# Reading a nanobody interface, mutant by mutant

The target is a bacterial CN hydrolase domain-containing protein: MARYKKGFCNLSGDREKPHIVVLPELTVSNCYIKHLKELSKVINSVVIAGLDFQVNAGNKVSNKAVVVIPNNWTNTQRSTRTSCIYFGKTHFSNEELELFKKLNTHYKPKDKYSHLPDHVNYIIDAGPFGNIGVAICSDFFDIERFVIYKGKIHHMIVISNNMDTNSYYFLAEAIARLVFCNVVICNTGYYGDSIAFSPYREPFKRIIYRHQGQQLFSSQVVSLPVVSLDEAQRNPTSPPSDNGKSIFKSAPPGYIRHI

The starting binder is a nanobody: EVQLVESGGGLVQPGRSLTLSCAASGFTVSEYLMTWYRQAPGKQRELVAFIFNGMTDYADSVKGRFTISRDNAKNSIYLQMNSLRPEDTALYYCAANTMRRGGDSKFRTYWGQGTQVTVSS

Predicted structure:
Amino acid sequence: MARYKKGFCNLSGDREKPHIVVLPELTVSNCYIKHLKELSKVINSVVIAGLDFQVNAGNKVSNKAVVVIPNNWTNTQRSTRTSCIYFGKTHFSNEELELFKKLNTHYKPKDKYSHLPDHVNYIIDAGPFGNIGVAICSDFFDIERFVIYKGKIHHMIVISNNMDTNSYYFLAEAIARLVFCNVVICNTGYYGDSIAFSPYREPFKRIIYRHQGQQLFSSQVVSLPVVSLDEAQRNPTSPPSDNGKSIFKSAPPGYIRHI
Amino acid sequence: EVQLVESGGGLVQPGRSLTLSCAASGFTVSEYLMTWYRQAPGKQRELVAFIFNGMTDYADSVKGRFTISRDNAKNSIYLQMNSLRPEDTALYYCAANTMRRGGDSKFRTYWGQGTQVTVSS
Repeated sequence: MARYKKGFCNLSGDREKPHIVVLPELTVSNCYIKHLKELSKVINSVVIAGLDFQVNAGNKVSNKAVVVIPNNWTNTQRSTRTSCIYFGKTHFSNEELELFKKLNTHYKPKDKYSHLPDHVNYIIDAGPFGNIGVAICSDFFDIERFVIYKGKIHHMIVISNNMDTNSYYFLAEAIARLVFCNVVICNTGYYGDSIAFSPYREPFKRIIYRHQGQQLFSSQVVSLPVVSLDEAQRNPTSPPSDNGKSIFKSAPPGYIRHI
Repeated sequence: EVQLVESGGGLVQPGRSLTLSCAASGFTVSEYLMTWYRQAPGKQRELVAFIFNGMTDYADSVKGRFTISRDNAKNSIYLQMNSLRPEDTALYYCAANTMRRGGDSKFRTYWGQGTQVTVSS
């Protein structure tokens, strides 16, 4: 339907040049951030990339991602600068915590490693492309994060290094319905199963993308509904339709758009 | 199934270098704690070095001489051992702290068979 024309126009443009590029959790060494900046300028795209662990003062370990934003990425002008925003993992997984405990059996108390959580829930304002919520791996199981994001985002982008891919698949469907947003999971290629999911009414449309195995060596451009989803979020009792049928599933009971 | 296979051990003169390899299967080395241990005859097994994503550290006795590294394409870790001393003589083990795939959700320590390093003149 005409109300999601950006989806149609983006589909044509997205095949040639993506607006947003996503790399998995724990993928890029911190010393290569300057190369991500150059890539972002060259392709004129926002780059979201998982970074390796960083050890901070007091042996405190952060798990972060960088968002690299070229200054002209929403228009046709060439970008000459980039800006960087960082977000970090809030809740290290039980697996990570157990590994820290095991490691720490070898150290005196003053030398033990601990995690450094980031307690901020970020929303990236992508202008005409919508609001983006973010999560690193185990933060995708944090129900409070989704309560905070509900009514505030169009896209949930998850970067992960997770071998339990079926749990993420089922959670993506649940979150797309409950938060009423698109869900994108970028998982390491070793485990595969990167997913793009939208809350379309028709089941066959909901899984926009799902790929396993060698995905890291062949990128896939996908188009996400933005304008029509935004309309559905603003008008939950009178959602956009195509040929007399709703484009999306109904907004969840009690859904309130908070802007 | 998790498997770890060490290689590269041997007899070497003091002051020389040796590179140990550990090839892993059943999990990816980039995700979990990977450790080199060593055990000399009559002694307890001791930590030599670890790698946990971007983190590395070493036992004090080997700092500045040994380097742990990772090759994600080969799903392997390495221990570069420089300036070897007779007290480095031991059976060297690769260990992984990871979860069993499709089974018990608890972390386990998986061990390789070990590779012998002997430093003598």

The site combines a helical stretch of the target, from E95 to H106, with strand residues V55 and V61 and loops carrying F53, Y107, Y113, N161, Y190 and Y191. Every structure and binding change here is a computational prediction, not an observation.

Numbering runs sequentially along each chain, without an antibody scheme. Target residues are always called so, and all others belong to the binder. Each mutant is made from the parent, the best design so far.

## 1. L33→I/G54→N

L33 in CDR1 rests against target L103, while G54 in CDR2 grazes target D52 and F53. Would L33→I/G54→N be preferred over the parent?

No, the parent is predicted to bind better. The mutant cannot be placed reliably, so contacts offer no explanation, and either mutation could be responsible.

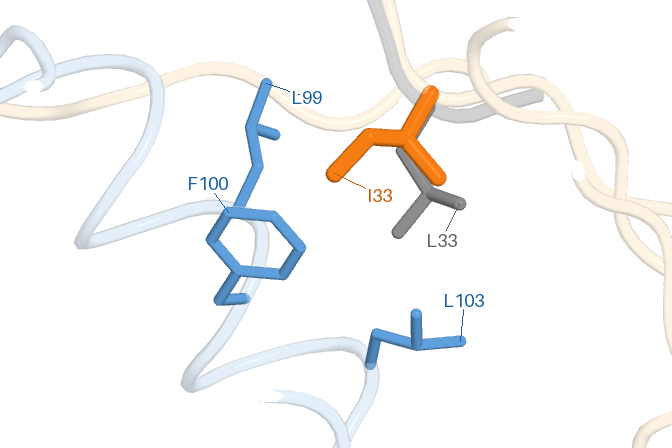
L33→I is overlaid on the parent's pose, with the old side chain gray, the new one orange and target L99, F100 and L103 blue. These views use one predicted model apiece and draw its polar contacts as dashes; the text counts only contacts that most of the models share.

## 2. M99→G/S105→G

In CDR3, M99 leans on target E95, and S105 has no steady partner. Which direction does binding move with M99→G/S105→G?

Sharply upward in the prediction, and this mutant becomes the parent. G99 only brushes target E95, E98 and L99, and G105 still makes no lasting contact. Elsewhere, L33 reaches target K102 and R100 meets target M163, while Y32 and F107 leave target L99. Less bulk and a freer backbone may let the loop settle better, though neither glycine can take the credit alone.

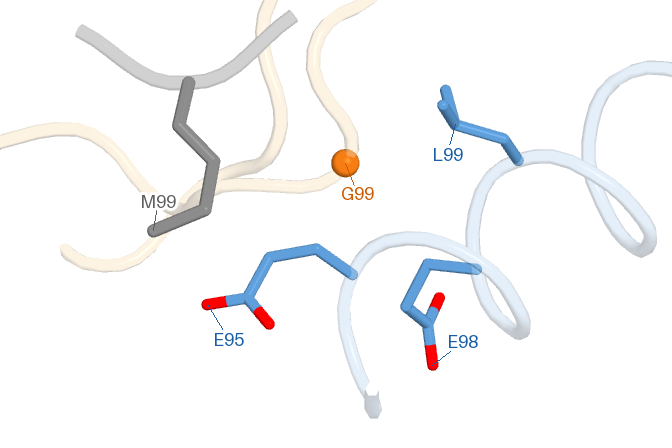
M99→G is shown in the mutant's pose beside target E95, E98 and L99.

## 3. S30→D/F50→N

S30 in CDR1 hydrogen-bonds to target N161, and F50 in CDR2 lies against target L103, Y107 and Y113. With S30→D/F50→N, would you call the result a stronger or weaker binder?

Much weaker, as modelled, and without a dependable pose. Asparagine probably cannot replace a ring among these largely nonpolar neighbours, but the new charge at position 30 may also matter.

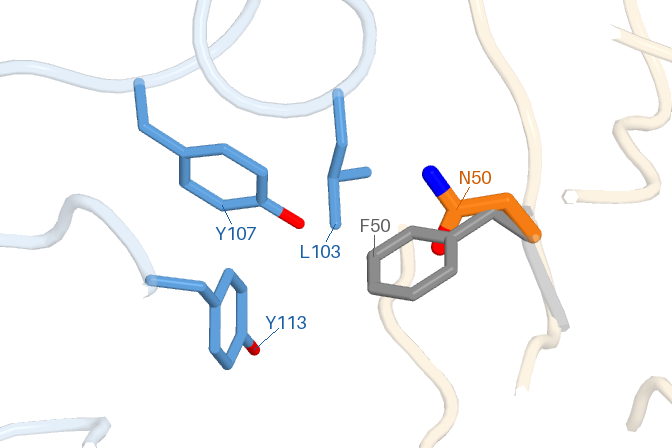
F50→N is overlaid on the parent's pose near target L103, Y107 and Y113.

## 4. F107→I

F107 in CDR3 touches target E98. Would F107→I be preferred for engaging the target?

Yes, it is predicted to bind better, and it is carried forward. Isoleucine keeps that contact, D57 gains a hydrogen bond to target Y113, and N97 meets target L99, although L33 leaves target K102 and M55 leaves target F53. Shedding the ring may help the binder sit against the helix.

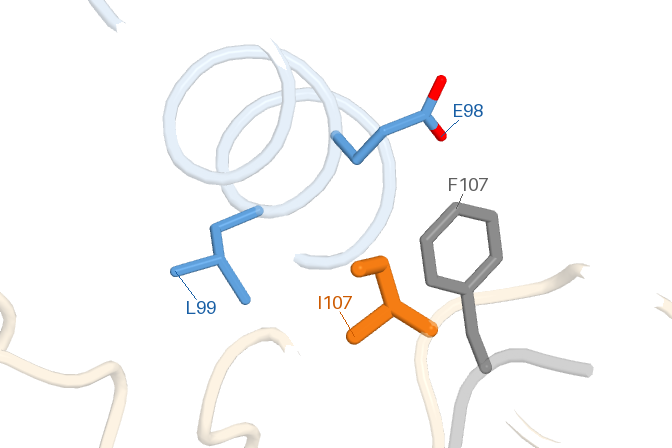
F107→I appears with target E98 and L99.

## 5. M55→I

M55 in CDR2 nestles among target V55, V61 and Y113. Which way does binding move with M55→I?

Downward, by prediction, so methionine stays. Isoleucine touches the same residues, but contacts shift elsewhere: T28 and S30 gain hydrogen bonds to target N161, E31 loses packing, and Y37 loses its hydrogen bond to target H106. A branched side chain may fit less easily here than a flexible one.

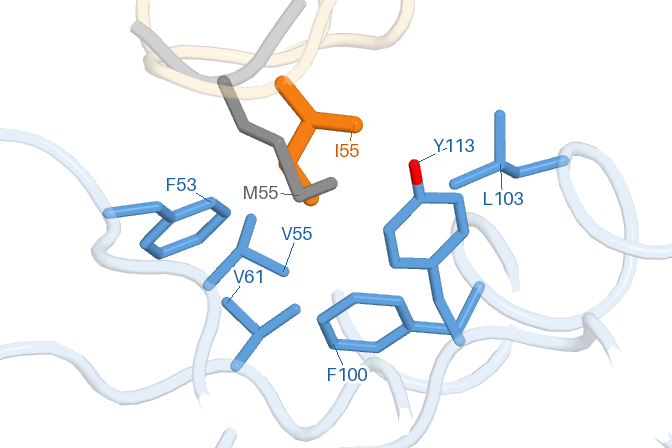
M55→I is drawn among target F53, V55, V61 and Y113.

## 6. T28→F

T28 in CDR1 contacts target Y190 and Y191. Would T28→F make a stronger or weaker binder?

Neither; computed binding is comparable, and the parent stays. Phenylalanine touches only target Y190, and E31 loses its hydrogen bond to target Y191. The extra nonpolar surface seems to bring no net benefit.

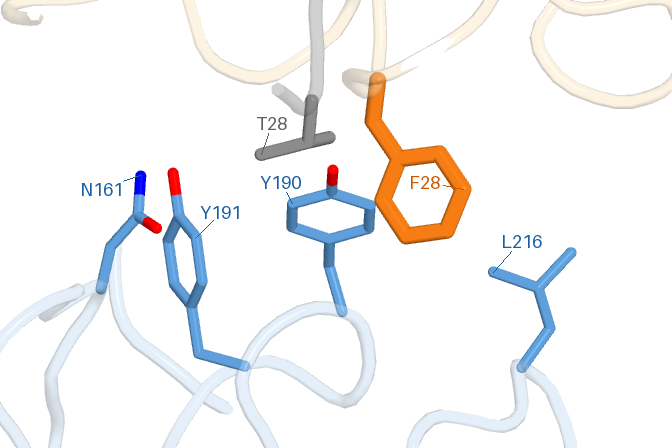
T28→F is shown near target N161, Y190 and Y191.

## 7. M55→W

Return to M55 and its neighbours, target V55, V61 and Y113. Would M55→W be preferred over the parent?

No, the parent is expected to bind better. Tryptophan adds contacts with target F100 and L103 and a hydrogen bond to target Y113, but the pose shifts. F52 loses target F100, N53 loses target L26, and D104 approaches the like-charged target E95. The large ring apparently makes its contacts at the expense of others.

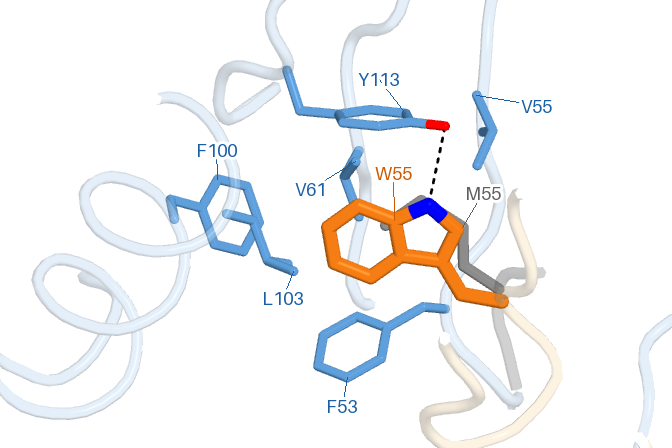
M55→W appears with target V55, V61, F100, L103 and Y113.

## 8. D57→Y

D57 in CDR2 hydrogen-bonds to target Y113. Where does binding go with D57→Y?

Steeply downward in the model, with no trustworthy pose. A plausible reading is that tyrosine is too large for a spot where a short polar group meets the target's hydroxyl.

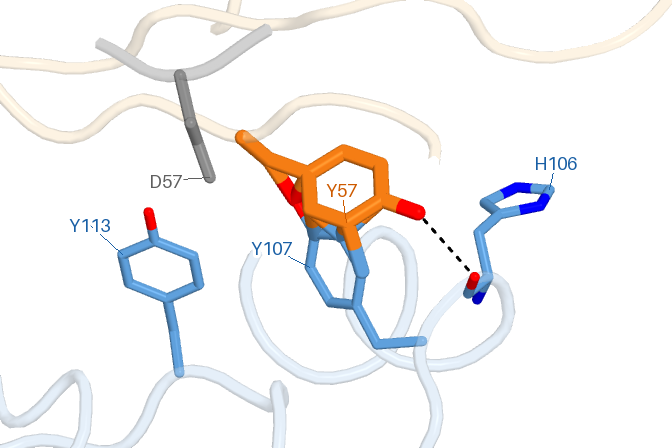
D57→Y is drawn beside target H106, Y107 and Y113.

## 9. F52→H/M55→N

F52 in CDR2 presses against target F53, L99 and F100, and M55 against target V55, V61 and Y113. Would you call F52→H/M55→N stronger or weaker?

Far weaker, the prediction says, and its placement is uncertain. Both mutations bring polar groups to a greasy surface, where shedding water is probably poorly repaid. Their separate costs are unknown.

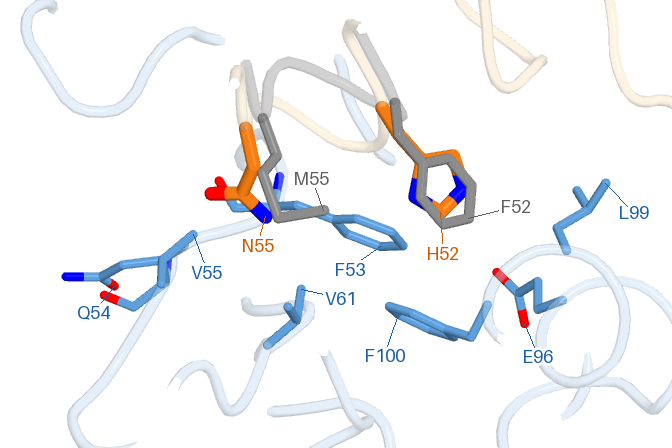
F52→H/M55→N is overlaid on the parent's pose with target F53, V55, V61, L99 and F100.

## 10. G54→K

G54 makes only glancing contact with target D52. Would G54→K be favored over the parent?

No, the parent is predicted to bind far better. Lysine lies against target D52 without forming a salt bridge. N53 gains hydrogen bonds nearby, but T28 and E31 lose hold of target Y191. The CDR2 turn may need glycine's small size or backbone freedom.

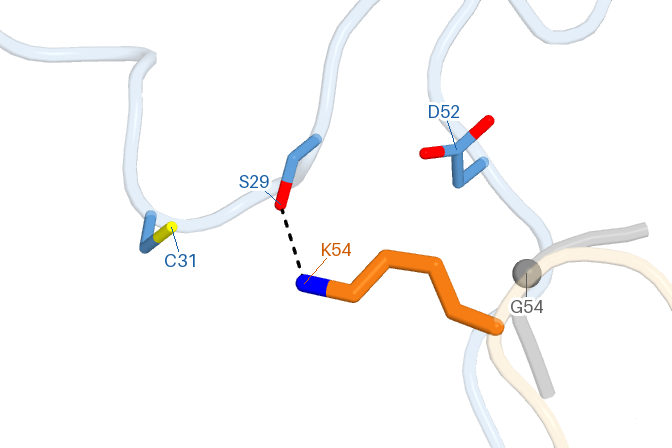
G54→K is shown with target S29, C31 and D52.

## 11. L33→N/F50→T

L33 and F50 both touch target L103, and F50 also meets target Y107 and Y113. Which direction does binding move with L33→N/F50→T?

Far downward, as computed, and no reliable pose emerges. Small polar residues probably cover target L103 poorly. Both mutants lacking F50 fare badly, although neither isolates that position.

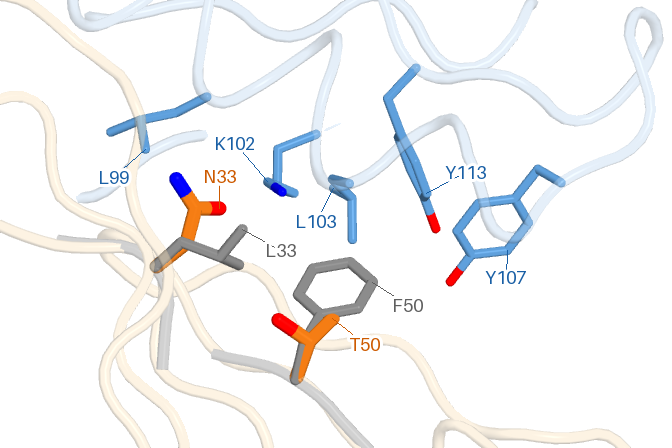
L33→N/F50→T is overlaid on the parent's pose near target L103, Y107 and Y113.

## 12. E31→M/F52→W

E31 in CDR1 hydrogen-bonds to target N161 and Y191, while F52 covers target F53, L99 and F100. Does E31→M/F52→W give a stronger or weaker binder?

Stronger, by prediction, and it becomes the parent. Methionine gives up the hydrogen bonds but spreads across target N161, T188, Y190 and Y191. Tryptophan keeps the old ring's partners and adds target E96. Broader packing at either position may outweigh the losses, which include a salt bridge from R70 to target D52.

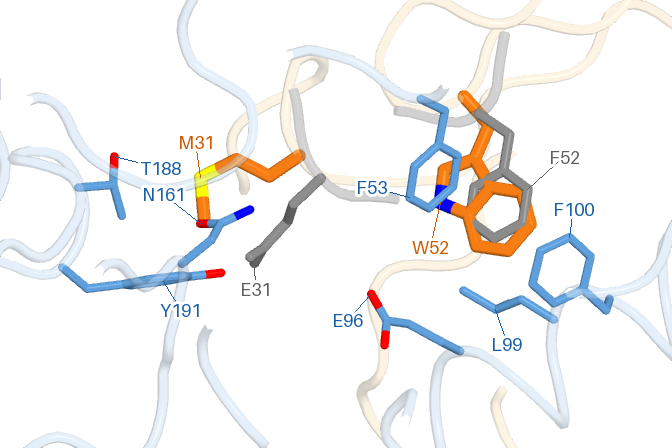
E31→M/F52→W appears with target F53, E96, L99, F100, N161, T188 and Y191.

## 13. Y32→K/N53→D

Y32 in CDR1 touches target M163 and hydrogen-bonds to target Y191; N53 in CDR2 meets target L26 and F53. Would Y32→K/N53→D be preferred?

No; neither design is predicted to bind better, so the parent remains. Lysine keeps the hydrogen bond but loses target M163. Aspartate keeps asparagine's partners while sitting close to the like-charged target D52. The retained contacts may explain the tolerance.

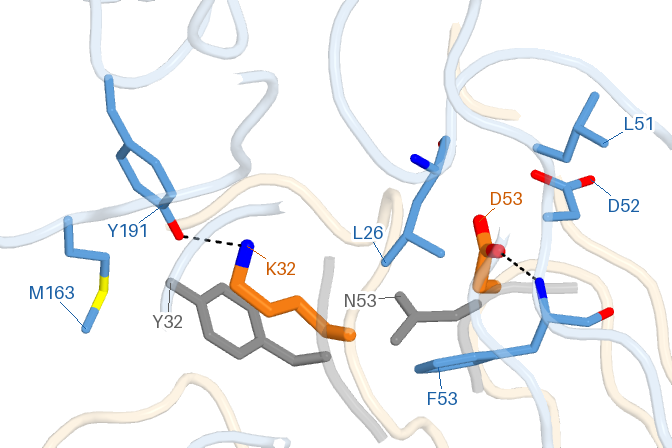
Y32→K/N53→D is drawn with target L26, D52, F53, M163 and Y191.

## 14. N97→I

N97 in CDR3 rests on target L99. Which way does binding move with N97→I?

Sharply downward, as modelled. Isoleucine touches target K102 as well as target L99, but R101 loses its salt bridge to target E98, and D57 its hydrogen bond to target Y107. Branching at the base of CDR3 may disturb the fit more than the added contact helps.

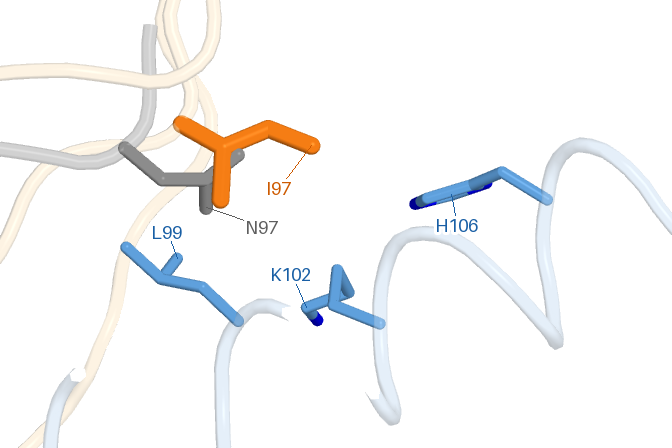
N97→I is shown beside target L99, K102 and H106.

## 15. D57→N/I107→G

D57 hydrogen-bonds to target Y107 and Y113. I107 lies along target E95, E98 and L99, its backbone hydrogen-bonded to target K102. Would you call D57→N/I107→G stronger or weaker?

Neither; predicted binding is comparable, and the parent is kept. Asparagine retains the bond to target Y113, while glycine merely skims target E98. Side-chain packing at position 107 therefore looks dispensable, unless the mutations offset each other.

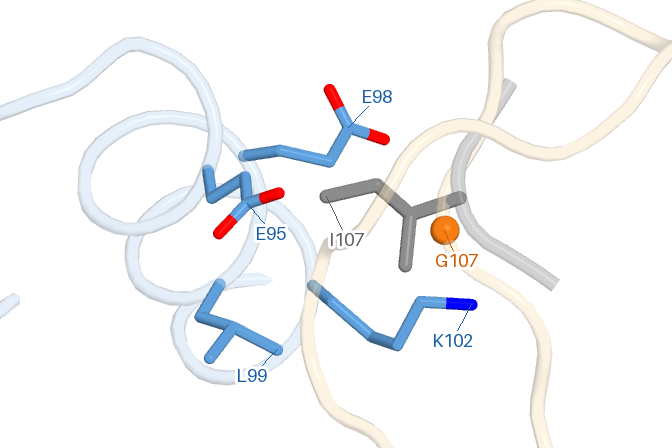
I107→G appears with target E95, E98, L99 and K102.

## 16. W52→Y/M55→Y

W52 contacts target F53, E96, L99 and F100, and M55 contacts target F53, V55, V61 and Y113. Would W52→Y/M55→Y be preferred over the parent?

No, the parent is expected to bind much better. Y52 loses target E96, and Y55 hydrogen-bonds to target Y113 but loses target F53 and V61. The backbone hydrogen bond between N53 and target F53 also goes. A rigid ring may again suit position 55 poorly, though position 52 could share the blame.

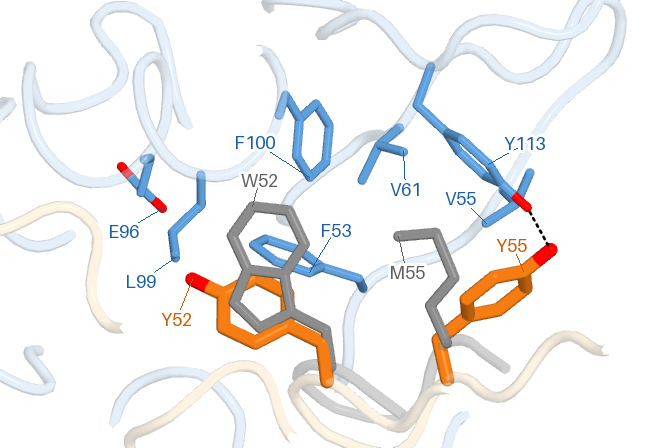
W52→Y/M55→Y is drawn among target F53, V55, V61, E96 and Y113.

## What does this target want?

The best design carries E31→M/F52→W/M99→G/S105→G/F107→I and has a confidently modelled interface. It is predicted to bind far better than the start: EVQLVESGGGLVQPGRSLTLSCAASGFTVSMYLMTWYRQAPGKQRELVAFIWNGMTDYADSVKGRFTISRDNAKNSIYLQMNSLRPEDTALYYCAANTGRRGGDGKIRTYWGQGTQVTVSS

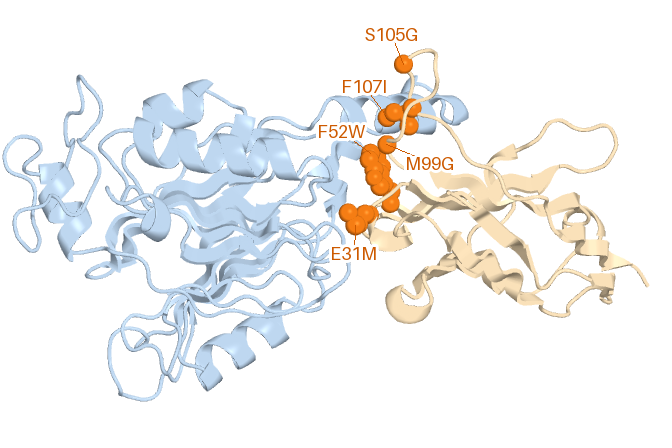
The whole complex shows the target in pale blue and the binder in pale orange, with side chains that differ from the start as orange spheres.

The predictions favor a hydrophobic core built on CDR2: phenylalanine at 50 against target L103, Y107 and Y113, a large aromatic at 52 over target F53, L99 and F100, and flexible methionine at 55 beside target V55 and V61. Glycine suits 54, and a short polar residue at 57 can hydrogen-bond to target Y113. Around this core, L33 covers target L103, framework Y37 and L47 meet target H106, and M31, tested only alongside W52, reaches target Y190 and Y191.

Along the target's helix, the predictions favor a trim CDR3, with asparagine at 97, the glycine pair at 99 and 105, something smaller than phenylalanine at 107, and R101 pairing with target E95 and E98. They disfavor polar replacements in the core, bulk at 54 or 57, branches or rings at 55, and isoleucine at 97. An extra local contact counts for little if the rest of the interface must give way to make it.